The target is a PIN domain-containing protein from Catellatospora.

Target sequence: MNIHVVLDSSALAAYARLDSLAVGELITVVAENGGTVGVPAPVFADTYRVVDGDERKRLTRLLTDDLYTLILPMLADDLLDVAELSLRLPLPLAHAVTQTRRHGASLATFEPGTVRADLDDYDVLSLN

Starting antibody Fv, with heavy chain (HC) and light chain (LC) each numbered sequentially: VH: EVQLVESGGGLVQPGRSLRLSCAASGFTFSKYVMHWARQVPGKGLEWVSGILGDGSLTEYADSVKGRFAMSRDNAKNSLYLEMNSLRTEDTALYYCAKRVLLSVRRLTLLFGVWGQGTTVTVSS VL: DIQMTQSPSSLSASVGDRVTITCRASQSIGSGLSWYQQKPGKAPKLLINSANSLQSGVPPWFSGSGSGTDFTLTISSLQPEDFATYYCQQNYDVPGTFGQGTKVEIK

Here is the predicted structure of the unmutated complex.
Amino acid sequence: MNIHVVLDSSALAAYARLDSLAVGELITVVAENGGTVGVPAPVFADTYRVVDGDERKRLTRLLTDDLYTLILPMLADDLLDVAELSLRLPLPLAHAVTQTRRHGASLATFEPGTVRADLDDYDVLSLN
Amino acid sequence: EVQLVESGGGLVQPGRSLRLSCAASGFTFSKYVMHWARQVPGKGLEWVSGILGDGSLTEYADSVKGRFAMSRDNAKNSLYLEMNSLRTEDTALYYCAKRVLLSVRRLTLLFGVWGQGTTVTVSS
Amino acid sequence: DIQMTQSPSSLSASVGDRVTITCRASQSIGSGLSWYQQKPGKAPKLLINSANSLQSGVPPWFSGSGSGTDFTLTISSLQPEDFATYYCQQNYDVPGTFGQGTKVEIK
Repeated sequence: MNIHVVLDSSALAAYARLDSLAVGELITVVAENGGTVGVPAPVFADTYRVVDGDERKRLTRLLTDDLYTLILPMLADDLLDVAELSLRLPLPLAHAVTQTRRHGASLATFEPGTVRADLDDYDVLSLN
Repeated sequence: EVQLVESGGGLVQPGRSLRLSCAASGFTFSKYVMHWARQVPGKGLEWVSGILGDGSLTEYADSVKGRFAMSRDNAKNSLYLEMNSLRTEDTALYYCAKRVLLSVRRLTLLFGVWGQGTTVTVSS
Repeated sequence: DIQMTQSPSSLSASVGDRVTITCRASQSIGSGLSWYQQKPGKAPKLLINSANSLQSGVPPWFSGSGSGTDFTLTISSLQPEDFATYYCQQNYDVPGTFGQGTKVEIK
């Protein structure tokens, strides 16, 4: 199971709201390459809280039809890295950055400027 | 093998309409975002529009927004571009295309699968 | 939109020549630049992504370089099959915009 891409809250919200083609396209083309898109658990929870009922249905389908996506848990092994980043970043993004590093993945985001200090440019997939 | 075959181009007068088609095969068409792009003489290649696999979202370049309508019929593995209020600057070779994800280290969505194109000429 | 300007618009060269084609973006695009080859009567074919990463099956005499705003495609020893038009495309922002193309003709 190879996590190629990790989504941040901006990417997942756009997916749920149908605001952009980019995340839907990314999920399928990552799968075509034998990879998986990772959704950090705090990113999922944060997005779920702020979107509406129909948008929530799109998010919950990620939990059930997940050959293409995987929910990434916050584990004890991650806590110090996440805690340190969360001194400067929102917690969902801190976990997303930690998961991106852990898996050697790319972070997919509409807000690449928010992670410039924390990820190499090569590890950021700008969706916009 | 993945194949995309465009059709429906022709010579039309400004202000008229054309409908382009794209027949797809060799992949699960209904899962993928599909795109139209065009090659404008003297200006190169330009993205035109895109559509989600289930058709629930379409996006357009500013130059065609309000005039072009993209759709798909997943039962027929077919993609459509309805071009209305055509202008001379819409003259181009039109392609349907699918993006691919490239490079393990620096991931990028790029147009990696194209059809052969269909020519639209808009002239008086 | 990010404007992509290619230079030159056309060139003539002999087999074995080193050919360079440049592409300039109107703002920084990092390494988000791709190069395509289009031979007469065929659809564009992707050669290089991320400024310098060759696609599988692309001949080793193609290379790409650059970051930020200035990018170069190099054909180190031009072959008869390399007669084509070459395009750059920025993949940094939507819509992904193309340069106007560079036609390479064999003398």

All structures and outcomes here are computed predictions that no experiment has verified.

## HC 32 and LC 93

What happens if Y becomes F at HC position 32 and D becomes E at LC position 93? The design ranks higher and becomes the incumbent, the best so far.

F32 lies against target T28, V29 and E32 just as the tyrosine does, and the longer E93 still touches target N128. HC L101 loses a backbone hydrogen bond to target N33. These contacts do not explain the gain, and neither change can be credited alone.

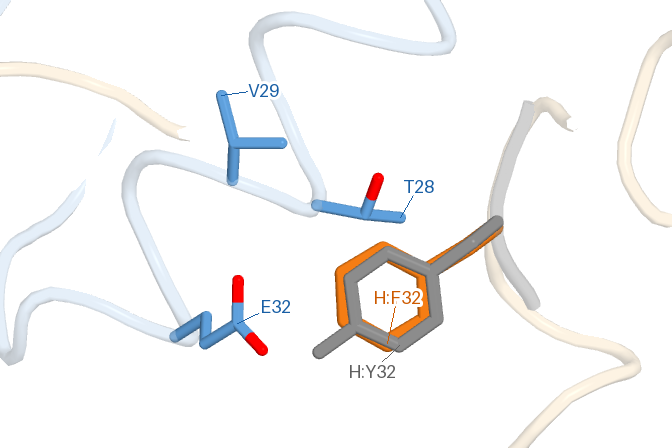
Y to F at HC 32 beside target T28, V29 and E32, with the old side chain gray, the new one orange and the target blue. These views use one predicted model apiece and draw its polar contacts as dashes; a bond that most other predictions lack is treated as absent in the text.

## HC 106

Does a charge reversal, R to D at HC position 106, matter? The ranking hardly moves, so the incumbent stays.

R106 rests on target D121 and Y122, whereas the short aspartate makes no lasting contact. New contacts elsewhere, including a salt bridge from HC D54 to target R58, may compensate.

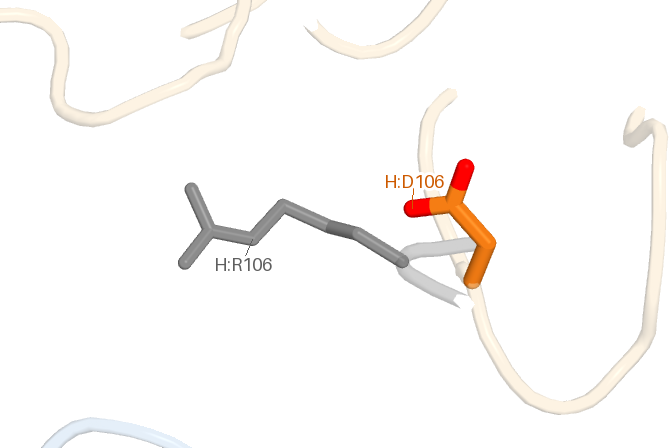
R to D at HC 106, with the old binder laid onto the new pose and no target residue close enough to draw.

## HC 107

How does the third HC loop respond to L to P at position 107? The design ranks level with the incumbent and is set aside.

Proline keeps the leucine's contacts with target V5 and S106 but loses H4. A compact nonpolar ring seems sufficient here.

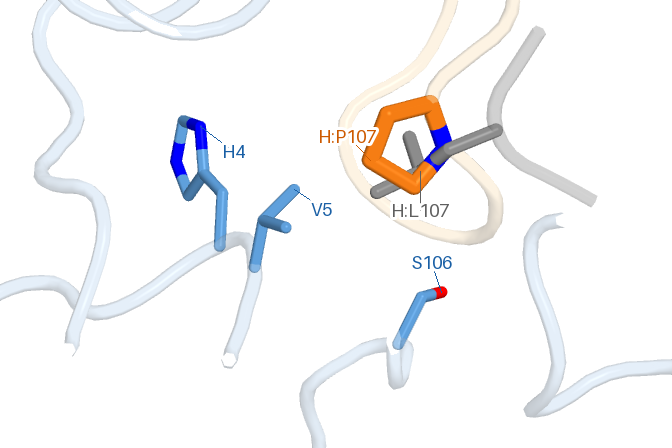
L to P at HC 107, with target H4, V5 and S106.

## HC 32 and LC 92

What about F to A at HC position 32, with Y to I at LC position 92? The pair is expected neither to help nor to hurt, and is not kept.

Alanine gives up the ring's packing on the target helix and only grazes T28. I92, like the tyrosine, has little contact. Meanwhile HC K31 gains a backbone hydrogen bond to target T28 and packs against Y68, and HC D54 pairs with target R58, perhaps offsetting the loss.

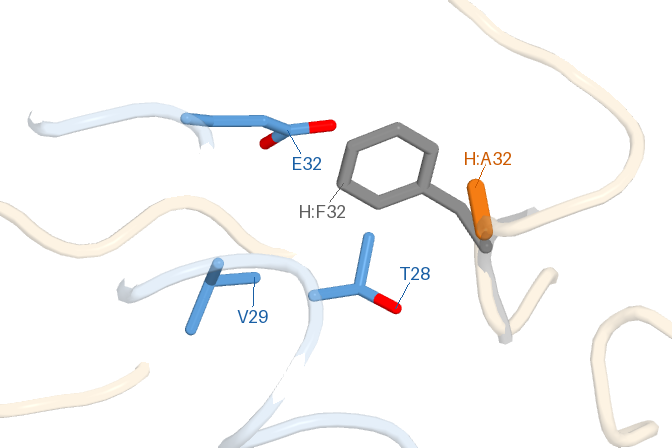
F to A at HC 32, with target T28, V29 and E32.

## LC 31

What does S to D at LC position 31 do? This design is predicted to bind better and takes over as the incumbent.

The serine has no consistent partner, but the aspartate touches target Y122 and hydrogen bonds with it. A carboxylate is a good acceptor for a tyrosine hydroxyl, which plausibly explains the gain. HC L107 also picks up target L125, and LC V94 reaches target L127.

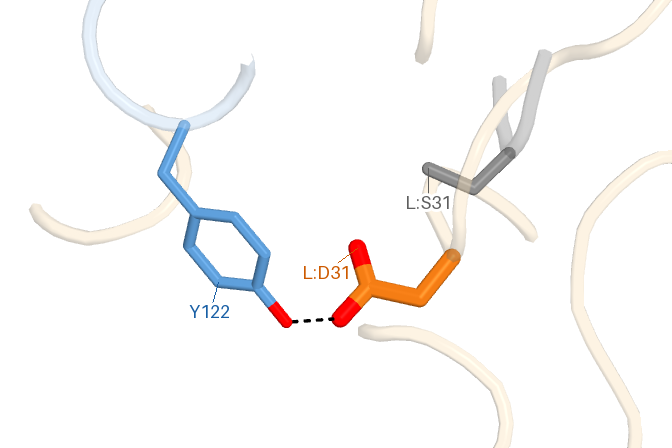
S to D at LC 31, with target Y122.

## HC 109

How does a larger side chain fare, with L to F at HC position 109? It comes out behind in the prediction and is dropped.

The ring retains the leucine's contacts with target L26 and V29 and adds E25, but HC L107 loses target L125. The extra bulk may displace the loop: touching more residues need not mean fitting better.

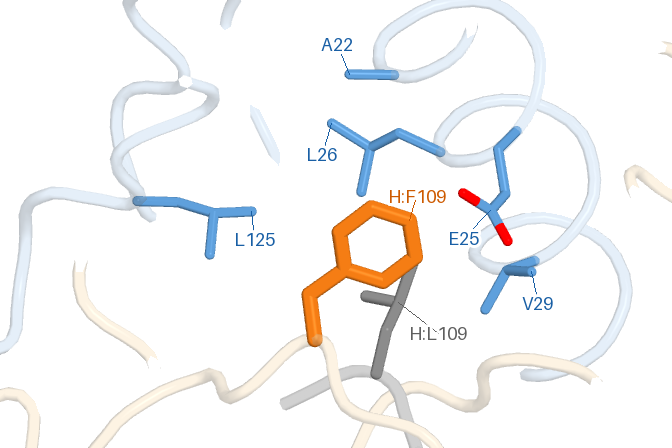
L to F at HC 109, with target E25, L26, V29 and L125.

## HC 33 and 106

What follows from V to I at HC position 33 plus R to N at HC position 106? The design ranks far lower and is discarded.

In the incumbent, V33 sits against target L21 and E25, while R106 forms a salt bridge with target D121 and packs on Y122. The new complex cannot be placed reliably. Since an earlier design tolerates losing R106, crowding by isoleucine is a reasonable suspect, but neither change is tested alone.

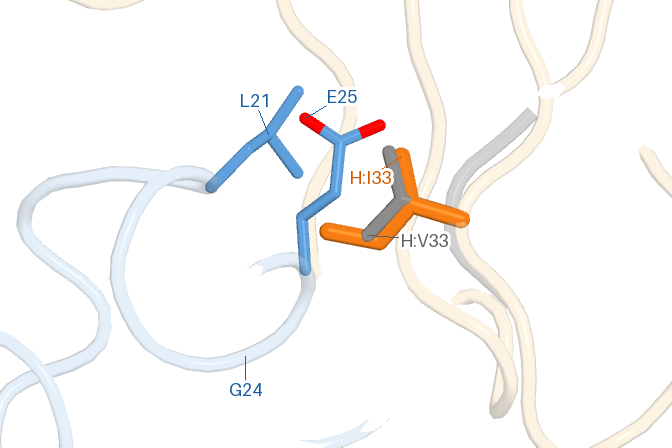
V to I at HC 33, with target L21, G24 and E25.

## HC 57 and 101

Do L to I at HC position 57 and L to V at HC position 101 shift the balance? The prediction is essentially unchanged, and both leucines stay.

I57 holds target L18 and L21 but loses S20. V101 adds target V29 to the leucine's V30 and N33, while neighboring HC V104 and L107 shed some contacts. Both substitutes remain hydrophobic, which may be enough for these largely nonpolar patches.

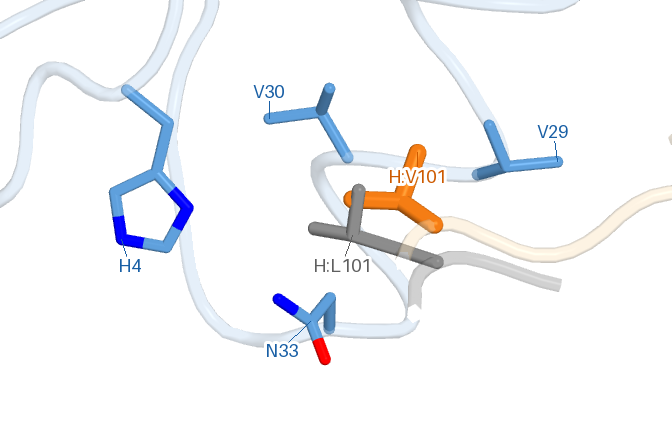
L to V at HC 101, with target V29, V30 and N33.

## LC 95

What is the effect of P to Q at LC position 95? It is expected to help, and the design becomes the incumbent.

Proline only brushes target N128, whereas Q95 makes a hydrogen bond with it, backbone to backbone. Proline lacks an amide hydrogen and restricts the chain's shape, so removing it may matter more than adding glutamine's side chain.

Elsewhere, HC R105 gains a hydrogen bond to target Y122, and LC Y92 and V94 gain packing on target D121 and L125, respectively. The third HC loop loses contacts with target H4 and V5.

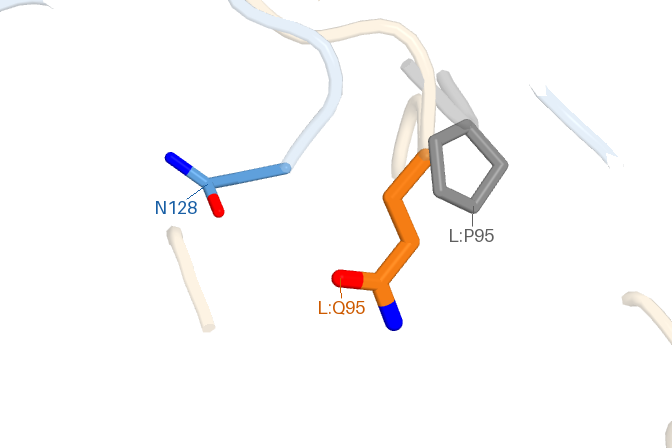
P to Q at LC 95, with target N128.

## HC 52

What comes of L to A at HC position 52? The design ranks about the same and is not adopted.

Alanine nearly loses the leucine's contact with target L21. However, HC V33 now packs against L21 and HC E59 hydrogen bonds to its backbone, so the neighbors appear to cover the loss.

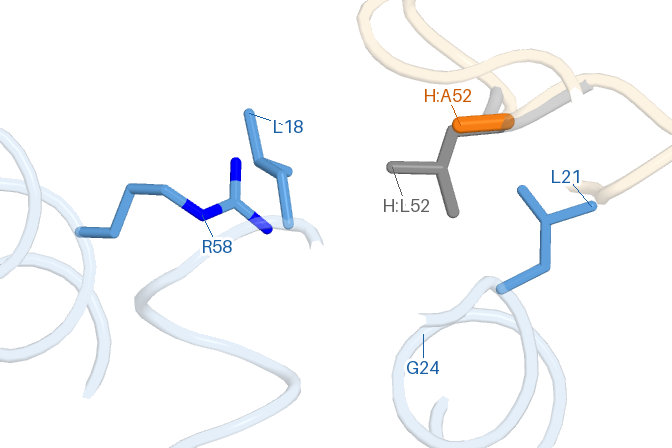
L to A at HC 52, with target L18, L21, G24 and R58.

## HC 32

Does restoring the hydroxyl, F to Y at HC position 32, make a difference? No clear effect is predicted, so F32 remains.

Tyrosine keeps target T28 and E32 but loses V29, while HC K31 gains a hydrogen bond to target Y68. This hints that the first design's gain owes more to LC E93, although the background has since changed.

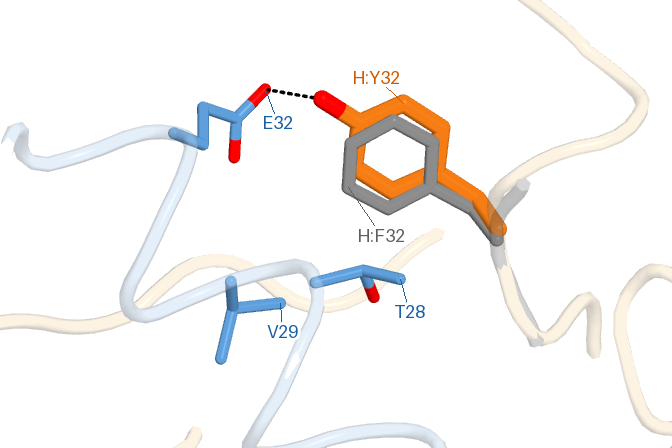
F to Y at HC 32, with target T28, V29 and E32.

## HC 50 and LC 92

How do G to Y at HC position 50 and Y to N at LC position 92 fare together? They come out far behind in the prediction, and neither is kept.

In the incumbent, G50 lightly touches target L21, and Y92 both packs against and hydrogen bonds to target D121. The new design has no trustworthy binding arrangement. A ring may not fit in glycine's place, asparagine may be too short to reach D121, or both.

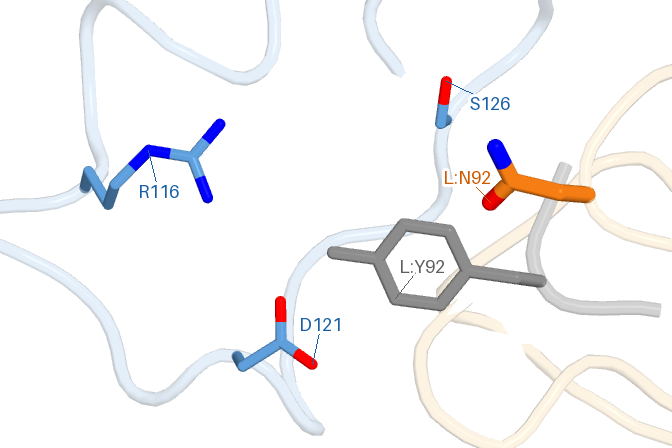
Y to N at LC 92, laid onto the earlier design's pose, with target R116, D121 and S126.

## HC 52 and 101

What about L to M at HC position 52 with L to F at HC position 101? The design ranks alongside the incumbent, which stays.

Methionine touches target L21 as leucine does. F101 keeps target V29, V30 and N33 and extends to H4, V5 and L26. There seems to be room for a ring here, but the broader contact brings no predicted advantage.

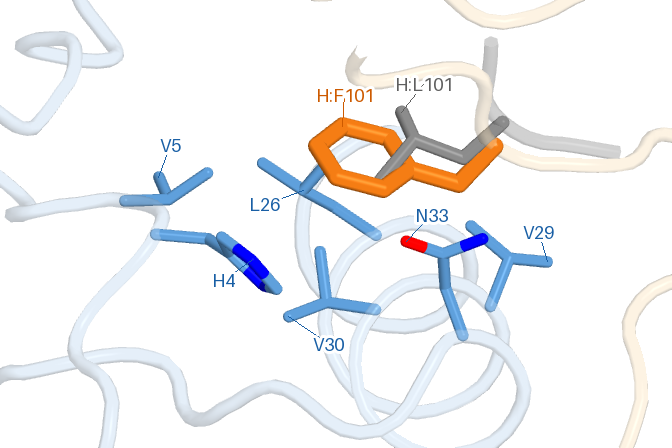
L to F at HC 101, with target H4, V5, L26, V29, V30 and N33.

## HC 52 and LC 32

What happens with L to N at HC position 52 and G to A at LC position 32? The predicted result is a tie, and the incumbent stands.

Though polar, N52 still rests against target L21, and HC V33 and E59 gain contacts with that residue. Neither G nor A at LC 32 steadily engages the target. HC R105 loses its hydrogen bond to target Y122, possibly balancing the gains.

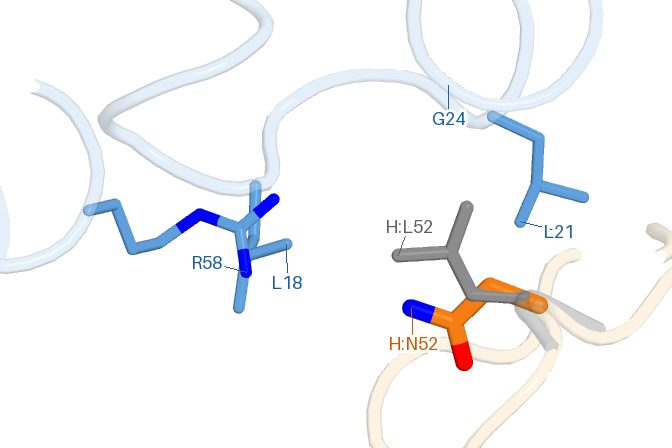
L to N at HC 52, with target L18, L21, G24 and R58.

## HC 52 alone

Does L to M at HC position 52 do anything by itself? The ranking again holds steady, so leucine stays.

Methionine preserves the contact with target L21, and small additions, such as HC S56 touching target L18, yield no clear benefit. With L, A, M and N all ranking similarly, this position appears permissive.

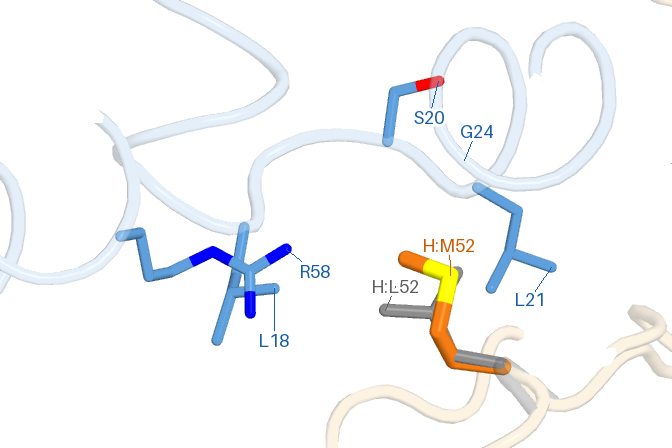
L to M at HC 52, with target L18, S20, L21, G24 and R58.

## What the predictions favor

The best design carries F32 on the HC and D31, E93 and Q95 on the LC. It ranks far higher than the start, with a confidently modelled interface.

Its sequence: VH: EVQLVESGGGLVQPGRSLRLSCAASGFTFSKFVMHWARQVPGKGLEWVSGILGDGSLTEYADSVKGRFAMSRDNAKNSLYLEMNSLRTEDTALYYCAKRVLLSVRRLTLLFGVWGQGTTVTVSS VL: DIQMTQSPSSLSASVGDRVTITCRASQSIGDGLSWYQQKPGKAPKLLINSANSLQSGVPPWFSGSGSGTDFTLTISSLQPEDFATYYCQQNYEVQGTFGQGTKVEIK

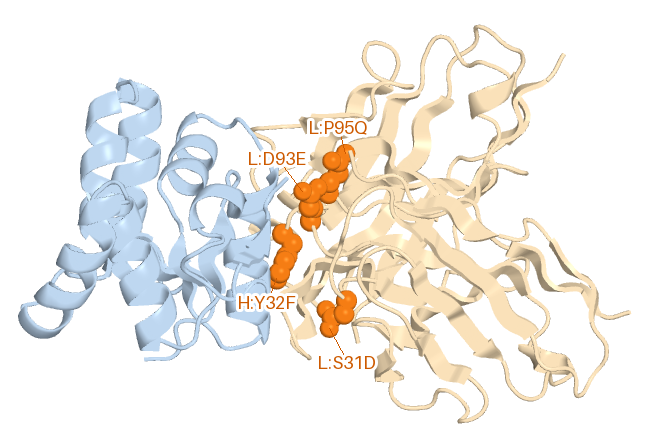
The final complex, with the target pale blue, the binder pale orange and side chains that differ from the start as orange spheres.

On the target's helical face, the modelled interface pairs acids with polar or basic partners: target E25 with HC H35 and R99, and target E32 with HC K98. These binder positions are never varied, so their importance is inferred. Around them, HC F32, L57, L101 and L109 supply nonpolar contact with target L18, L21, V29 and V30. HC 32, 52, 57, 101 and 107 tolerate the substitutes tried, without a clear gain from extra bulk.

The clearest gains lie near the end of the target sequence. The predictions favor an acceptor such as aspartate at LC 31 for target Y122, and glutamine over proline at LC 95 for backbone pairing with target N128. LC E93 and V94 hydrogen bond with target S126, while LC Y92 and HC R106 engage target D121.

The predictions argue against phenylalanine at HC 109 and, strongly, against two combinations: HC I33 with HC N106, and HC Y50 with LC N92. Until those changes are separated, the cautious choice is to keep HC 33 and 50 small and preserve the contacts with target D121.